Q: Which surface of the bacterial endoribonuclease HigB does this nanobody cover?

The target sequence: MIKSFQHKGLRGFYETGSTRGIRADHAKRLSRMLQFMDRATLPADLDLPGWRLHRLKGELTEYWSLSVSGNWRVIFRFVGSDIELVDYLDYQEADSCQCTTRHTPAKHC

The starting nanobody: QLQLVESGGGLVQAGGSMRLSCAASRNINVYLVGWHRQAPGKQRELVAKIFREKPEYADSVKGRFTISRDNTKNTVYLQMNSLKVEDTAVYYCAAEDVRSSEEYWGQGTQVTVSS

Structure prediction before any mutation:
């Protein structure tokens, strides 16, 4: 059962269905993920095809990641049979901006 | 390679306050960022760490120090209040990529607490 969120937009979507704080094209997948997370009692309950359930590395061994789309992930902590600190973030944003020389019109970096 | 630059260190009287900053060269959303310190002749110790908005603290600094982050500036702060002579050390910012476990370290900034 989901006990808490780190991401305000995802919490708002969970509580009200508003897509204001999430990508609208993720809404169906996020809704399904949240439904399963509410029923899950252990991480293996979320090991569905295409979701790519993984543990985070290093000192965050109690955290797990699900693939939403592209580089987007839902991450969360399992504590007993409950899920806490549900978050939603773009892994590519942290990796963008290798040094830039320009190129353009579609920005990269 | 993530680059980290500490600033804000210096001399302060016991009982005083100081804020350290750790500026990152890129977005820190997937990094566990922490402050470590090393006093002369002692082993380096973790002071505080933060992942997303979840902080953790060493017992020796709980209630006196606060770690926080500003994602729009890619910066992590350590607010140090009620400083003691025992807090005198070089303070290092470190970040661990939660996807790969790679670690990155700043050069350190000296904090000296005088009585």
């Amino acid at each position: 059962m989901i006990k808490s969120f780190q991401h305000k937009g995802l919490r708002g979507f969970y509580e009200t269905g508003s897509t204001r704080g999430i990508r609208a094209d993720h809404a169906k997948r996020l809704s399904r993920m949240l439904q399963f997370m509410d029923r899950a009692t252990l991480p293996a309950d979320l090991d569905l095809p295409g979701w790519r359930l993984h543990r985070l590395k290093g000192e965050l061994t109690e955290y797990w990641s699900l693939s939403v789309s592209g580089n987007w992930r839902v991450i969360f902590r399992f504590v007993g049979s409950d899920i806490e600190l549900v978050d939603y973030l773009d892994y590519q944003e942290a990796d963008s901006c290798q040094c830039t020389t320009r190129h353009t019109p579609a920005k990269h970096c | 390679q993530l680059q980290l630059v500490e600033s804000g260190g210096g001399l302060v009287q016991a009982g005083g306050s100081m804020r350290l900053s750790c500026a990152a060269s890129r977005n820190i959303n997937v990094y566990l960022v922490g402050w470590h310190r090393q006093a002369p002749g002692k082993q380096r110790e973790l002071v505080a760490k933060i992942f997303r908005e979840k902080p953790e603290y060493a017992d020796s600094v709980k209630g006196r120090f606060t770690i926080s982050r500003d994602n729009t500036k890619n910066t992590v702060y350590l607010q140090m209040n009620s400083l003691k002579v025992e807090d005198t050390a070089v303070y290092y910012c470190a970040a661990e990529d939660v996807r790969s476990s790679e670690e990155y370290w700043g050069q350190g900034t000296q904090v000296t607490v005088s009585s």

A: It covers the target loop from L56 to L60, which includes acidic E59, the strand residues Y63, D87 and L89, and a helical stretch from Y91 to D95. Numbering runs sequentially along each chain, without an antibody scheme. Every structure and binding effect here is computed by a predictive model, and none is measured. Each step makes substitutions in the template, the best nanobody so far.

Q: What does K54S/R99V do?

A: Predicted binding is greatly reduced. Binder K54 sits near the like charge of target R77, while R99 in CDR3 packs against target Y91, hydrogen-bonds to its backbone and forms a salt bridge with target D95. Valine cannot supply those polar contacts, a plausible cause, though the variant has no reliable pose to inspect.

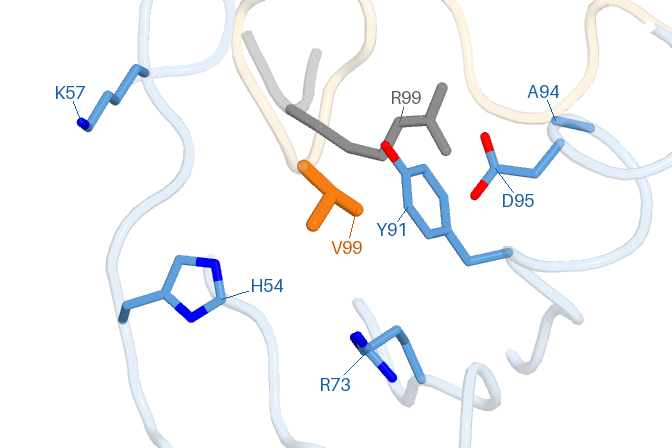
R99V, with the old side chain gray, the new one orange and target residues, including Y91 and D95, blue. Here and below, any dashes link polar atoms that lie close in one sampled model; only those that persist from model to model count as bonds in the text.

Q: And N27I/S100G?

A: This is a poorer predicted binder. N27 in CDR1 rests against target E93 and A94, whereas binder S100 only grazes target K57. The variant's placement is uncertain, and neither substitution can be singled out.

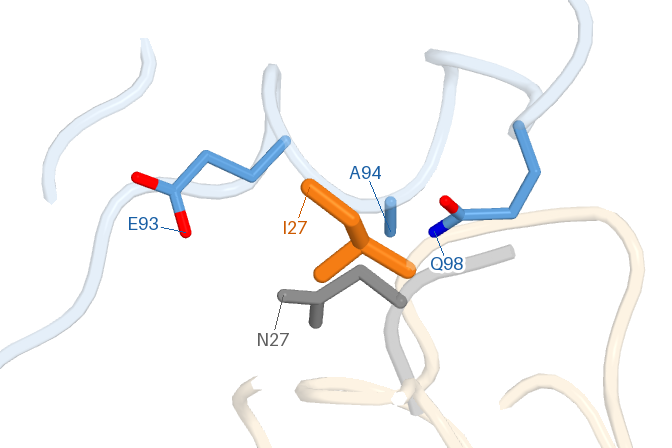
N27I beside target E93, A94 and Q98.

Q: What about R52G?

A: It is predicted to be very harmful. R52 in CDR2 forms a salt bridge with target D87 and lies against target L89. No dependable pose emerges, but glycine has no side chain for either job.

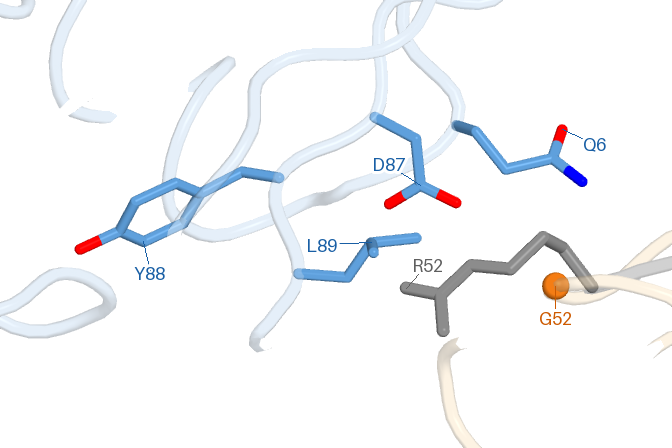
R52G with target D87, Y88 and L89.

Q: How does V98L fare?

A: It is predicted to bind far worse. V98 in CDR3 nestles against target L56 and L60, and its backbone hydrogen-bonds to that of target K57. Leucine branches farther from the backbone and may fit badly, though no trustworthy pose confirms this.

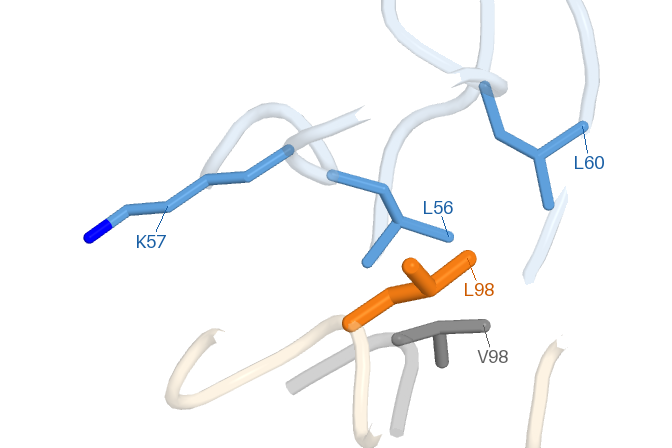
V98L with target L56, K57 and L60.

Q: What happens with R52W/R99W?

A: Predicted binding is sharply reduced, and the binding mode is unresolved. Tryptophan offers a broad packing surface but no charge, so the salt bridges to target D87 and D95 are both forfeited.

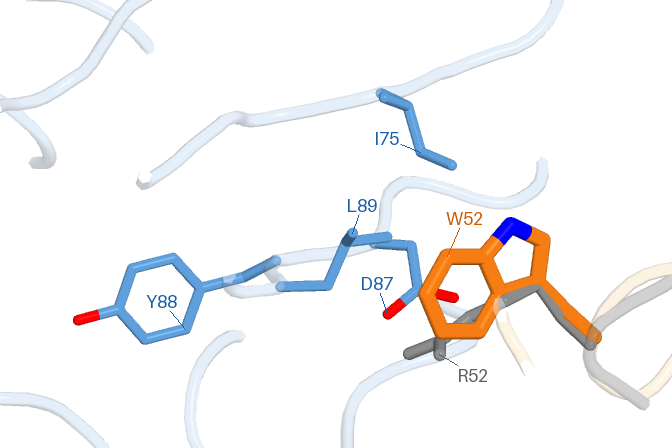
R52W laid onto the template's pose, near target I75, D87 and L89.

Q: And L32A/R99G?

A: The pair is predicted to be very harmful. L32 in CDR1 only brushes target E59, so losing binder R99's hold on target Y91 and D95 seems the likelier cause. There is no reliable pose to check.

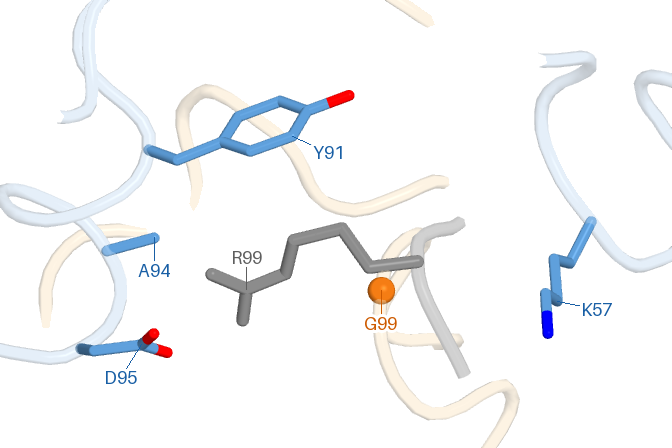
R99G laid onto the template's pose, near target Y91 and D95.

Q: What does R52Y give?

A: A poorer predicted binder, with uncertain placement. The penalty is smaller than with glycine, perhaps because a ring can still cover target L89, but tyrosine cannot pair charges with target D87.

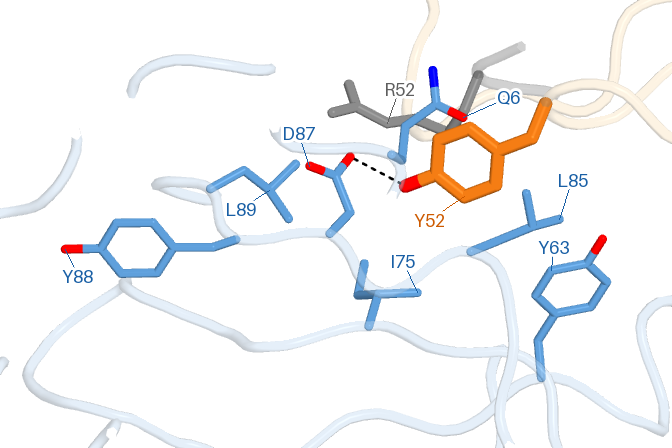
R52Y among target Y63, D87 and L89.

Q: How about E96L?

A: Predicted binding is reduced. E96 in CDR3 lies near the like charge of target E59, yet removing that repulsion is not enough. The pose is unsettled, but a greasy side chain may make a poor neighbour for a carboxylate.

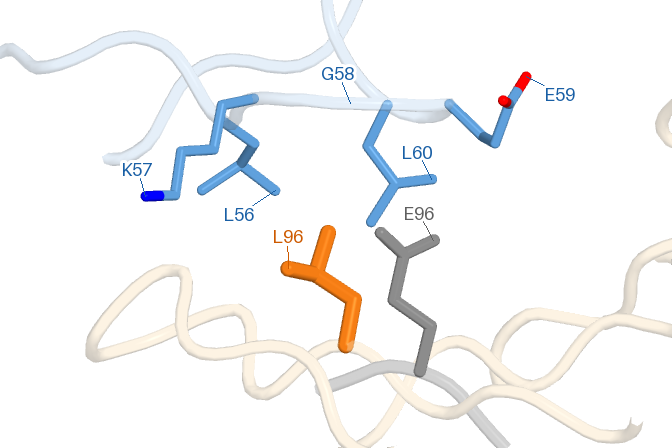
E96L beside the target loop from L56 to L60.

Q: How about E96T/E103R?

A: Predicted binding is improved, and this becomes the template. Binder T96 hydrogen-bonds to target E59, and binder R103 forms a salt bridge with it, where E103 has no steady contact. Binder V30 gains packing on target L89, and binder E53 a backbone hydrogen bond to target Q6. In exchange, binder K49 loses its salt bridge to target E59, packing on target L56 lapses, and binder E56 nears acidic target E62. Better matching of target E59 probably helps, though this step does not separate the substitutions.

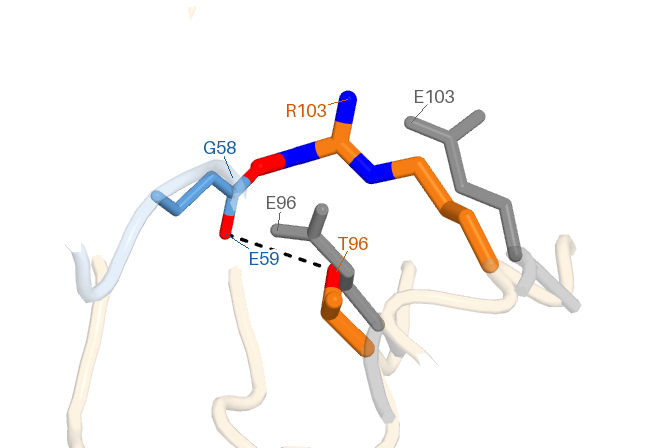
E96T/E103R with target G58 and E59.

Q: What comes of V98I/R103E?

A: Predicted binding is about unchanged, so the template stays. Binder I98 touches target L60 and Y91 as valine does, perhaps because both, unlike leucine, branch next to the backbone. Target E59 loses its bonds to binder positions 96 and 103, so the contacts do not readily explain the even result.

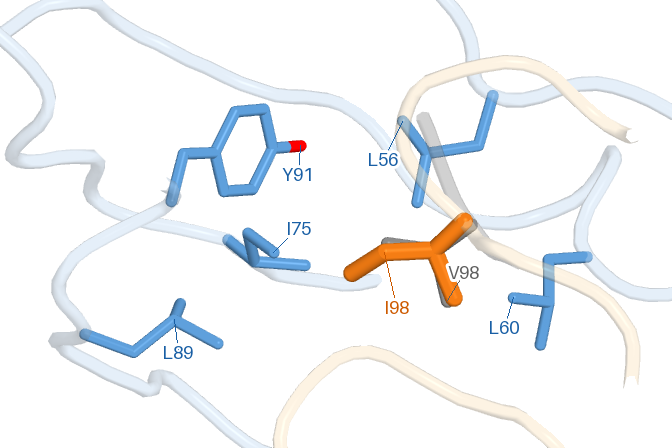
V98I among target L56, L60 and Y91.

Q: And R99I?

A: It is predicted to bind far worse, with no convincing pose. This lone substitution shows that binder R99 matters in itself, presumably through its reach to target D95 and its contacts with target Y91.

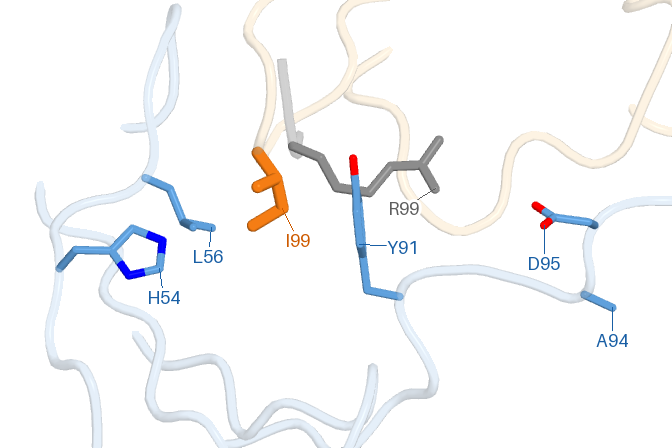
R99I with target Y91, A94 and D95.

Q: What does V30H do?

A: It is predicted to be harmful. V30 in CDR1 packs against target L89, Y91 and A94; histidine keeps only L89 and adds a hydrogen bond to target E93. Binder R99 gains a bond to that residue's backbone, but binder F51, R52 and V98 each lose some packing. The new polar contacts apparently do not repay the loss.

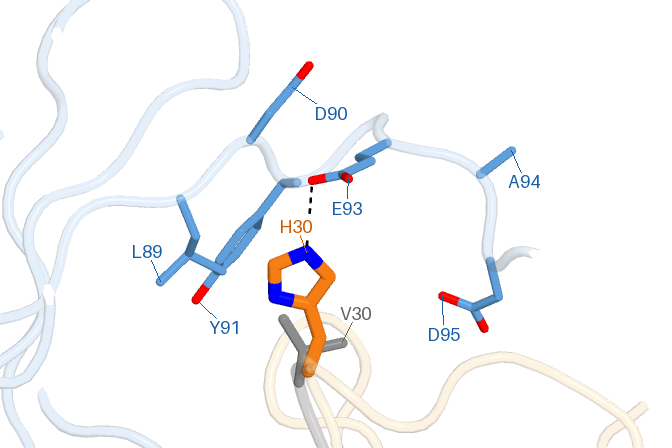
V30H with target L89, Y91, E93 and A94.

Q: What about K49R/S101A?

A: This is a better predicted binder and the new template. Before and after, binder position 49 only skims target E59, and 101 skims target K57 and G58. The benefit may be indirect, as binder V98 regains its packing on target L56 and its backbone bond to target K57. Some packing by binder V30 and R52 disappears, along with binder T96's hydrogen bond. Neither substitution can take sole credit.

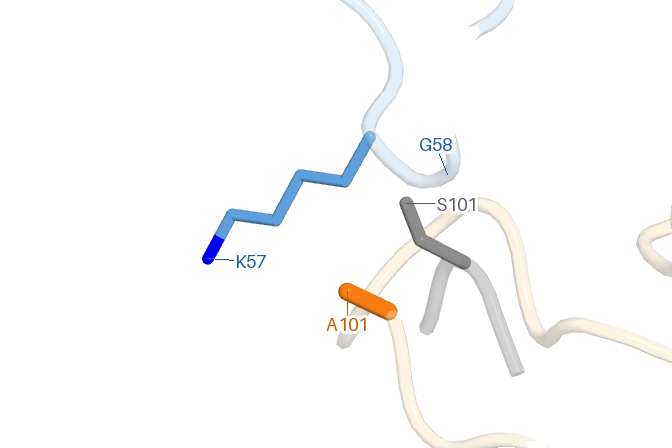
S101A beside target K57 and G58.

Q: How does T96Q fare?

A: It is predicted to be helpful and is carried forward. Binder T96 has no steady contact in the template, whereas glutamine lies against target G58 and hydrogen-bonds to the backbone of target E59. Its longer, neutral side chain seems to reach the loop without glutamate's repulsion. Binder A101 also settles against target K57.

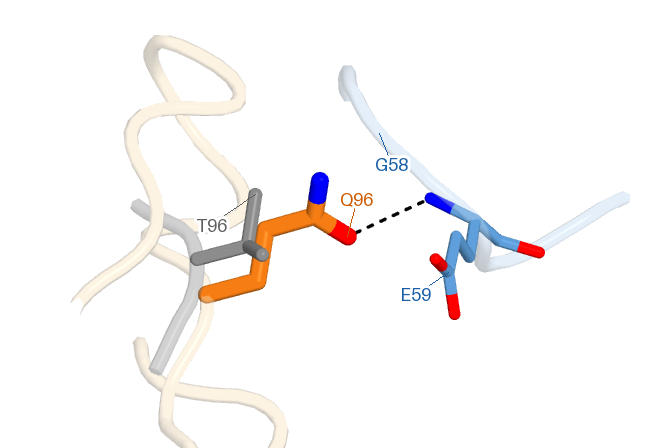
T96Q with target G58 and E59.

Q: And A101T?

A: Predicted binding is reduced. Threonine only grazes target K57, where alanine packs, and binder F51 loses target L56, although binder N27 gains contact with target E93. A bulkier, branched residue may keep CDR3 from seating closely.

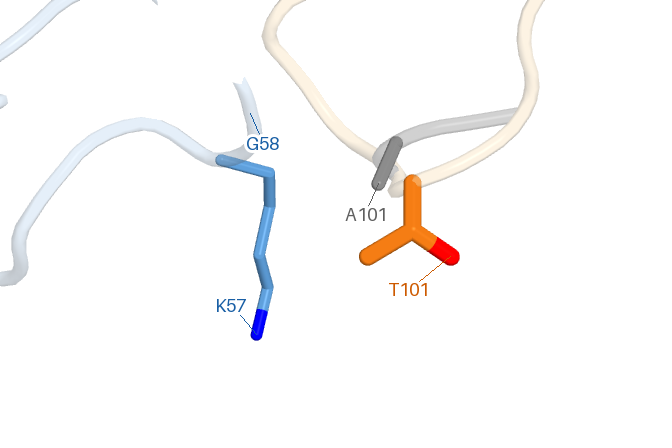
A101T beside target K57 and G58.

Q: What happens with R49N/V98E?

A: It is a much poorer predicted binder. In this template binder R49 forms a salt bridge with target E59, which asparagine gives up. Binder E98 gains a hydrogen bond to target H54 and a salt bridge with target R73, but loses target L60 and the backbone bond to target K57. Binder Q96's hydrogen bond goes too. A looser grip on the loop and a charge amid hydrophobic residues may both contribute.

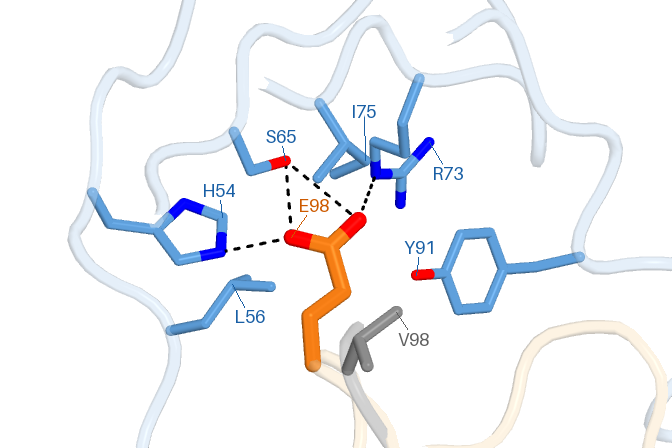
V98E near target H54, L56 and R73, with the old binder laid onto the new pose.

Q: What does R103K give?

A: It is predicted to be harmless, with no clear gain, so the template keeps arginine. Lysine preserves the salt bridge with target E59, suggesting that either positive side chain serves. Binder E53's backbone bond to target Q6 is lost at no evident cost.

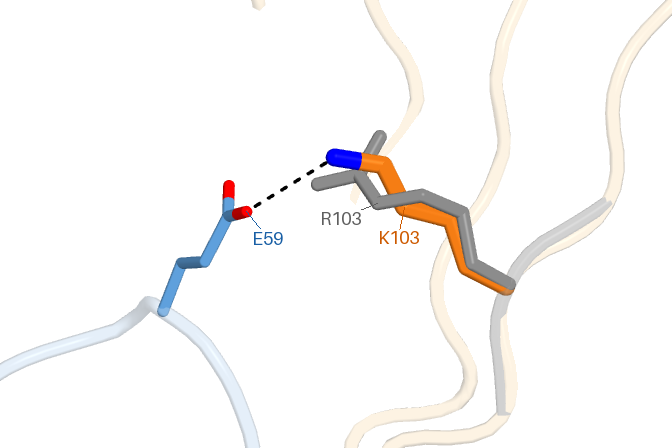
R103K near target E59, with the old binder laid onto the new pose.

Q: And R52I/R103E?

A: Predicted binding is greatly reduced. Binder I52 touches target Q6 and D87 but lacks the salt bridge and the packing on target L89, while binder E103 turns attraction to target E59 into repulsion. Since R103E is tolerated alongside V98I, position 52 is the stronger suspect.

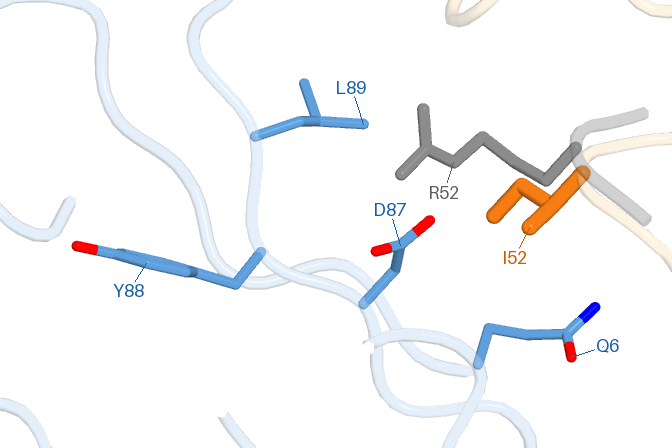
R52I with target Q6, D87 and L89.

Q: What about R99W/S100Y?

A: The pair is predicted to bind worse. The pose shifts, with binder W99 spreading over target L56, S65, R73, I75, L89 and Y91, and binder Y100 also meeting target Y91. This broad packing apparently cannot replace arginine's bonds to target D95 and the Y91 backbone. Binder A101 also loses its packing on target K57.

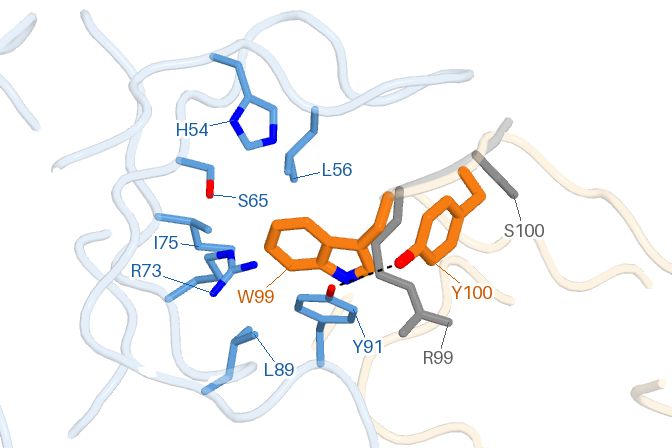
R99W/S100Y among target L56, R73, L89 and Y91.

Q: Which design comes out best overall?

A: The template carrying K49R/E96Q/S101A/E103R, a far better predicted binder than the start, with a confidently modelled interface.

Its sequence: QLQLVESGGGLVQAGGSMRLSCAASRNINVYLVGWHRQAPGKQRELVARIFREKPEYADSVKGRFTISRDNTKNTVYLQMNSLKVEDTAVYYCAAQDVRSAERYWGQGTQVTVSS

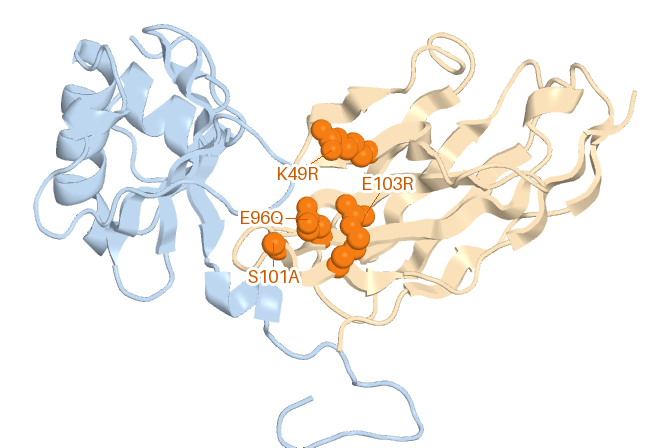
The whole final complex, with the target pale blue, the binder pale orange and side chains that differ from the start as orange spheres.

Q: So what does this target want from a binder?

A: The predictions favor arginines at binder positions 52 and 99, paired with target D87 and D95, around a hydrophobic centre. There, binder V30 meets target Y91 and A94, binder F51 (never varied) covers target L56, L60 and Y63, and binder position 98 suits valine or apparently isoleucine.

Along the target loop bearing E59, they favor a binder with neutral, polar glutamine at 96 and small alanine at 101. Positive residues at binder 49 and 103 complement that glutamate, though their individual value is less certain.

They disfavor trading either key arginine for glycine or a hydrophobic or aromatic residue, and placing leucine at binder 96 or 98, histidine at 30, threonine at 101 or, probably, an acid at 98.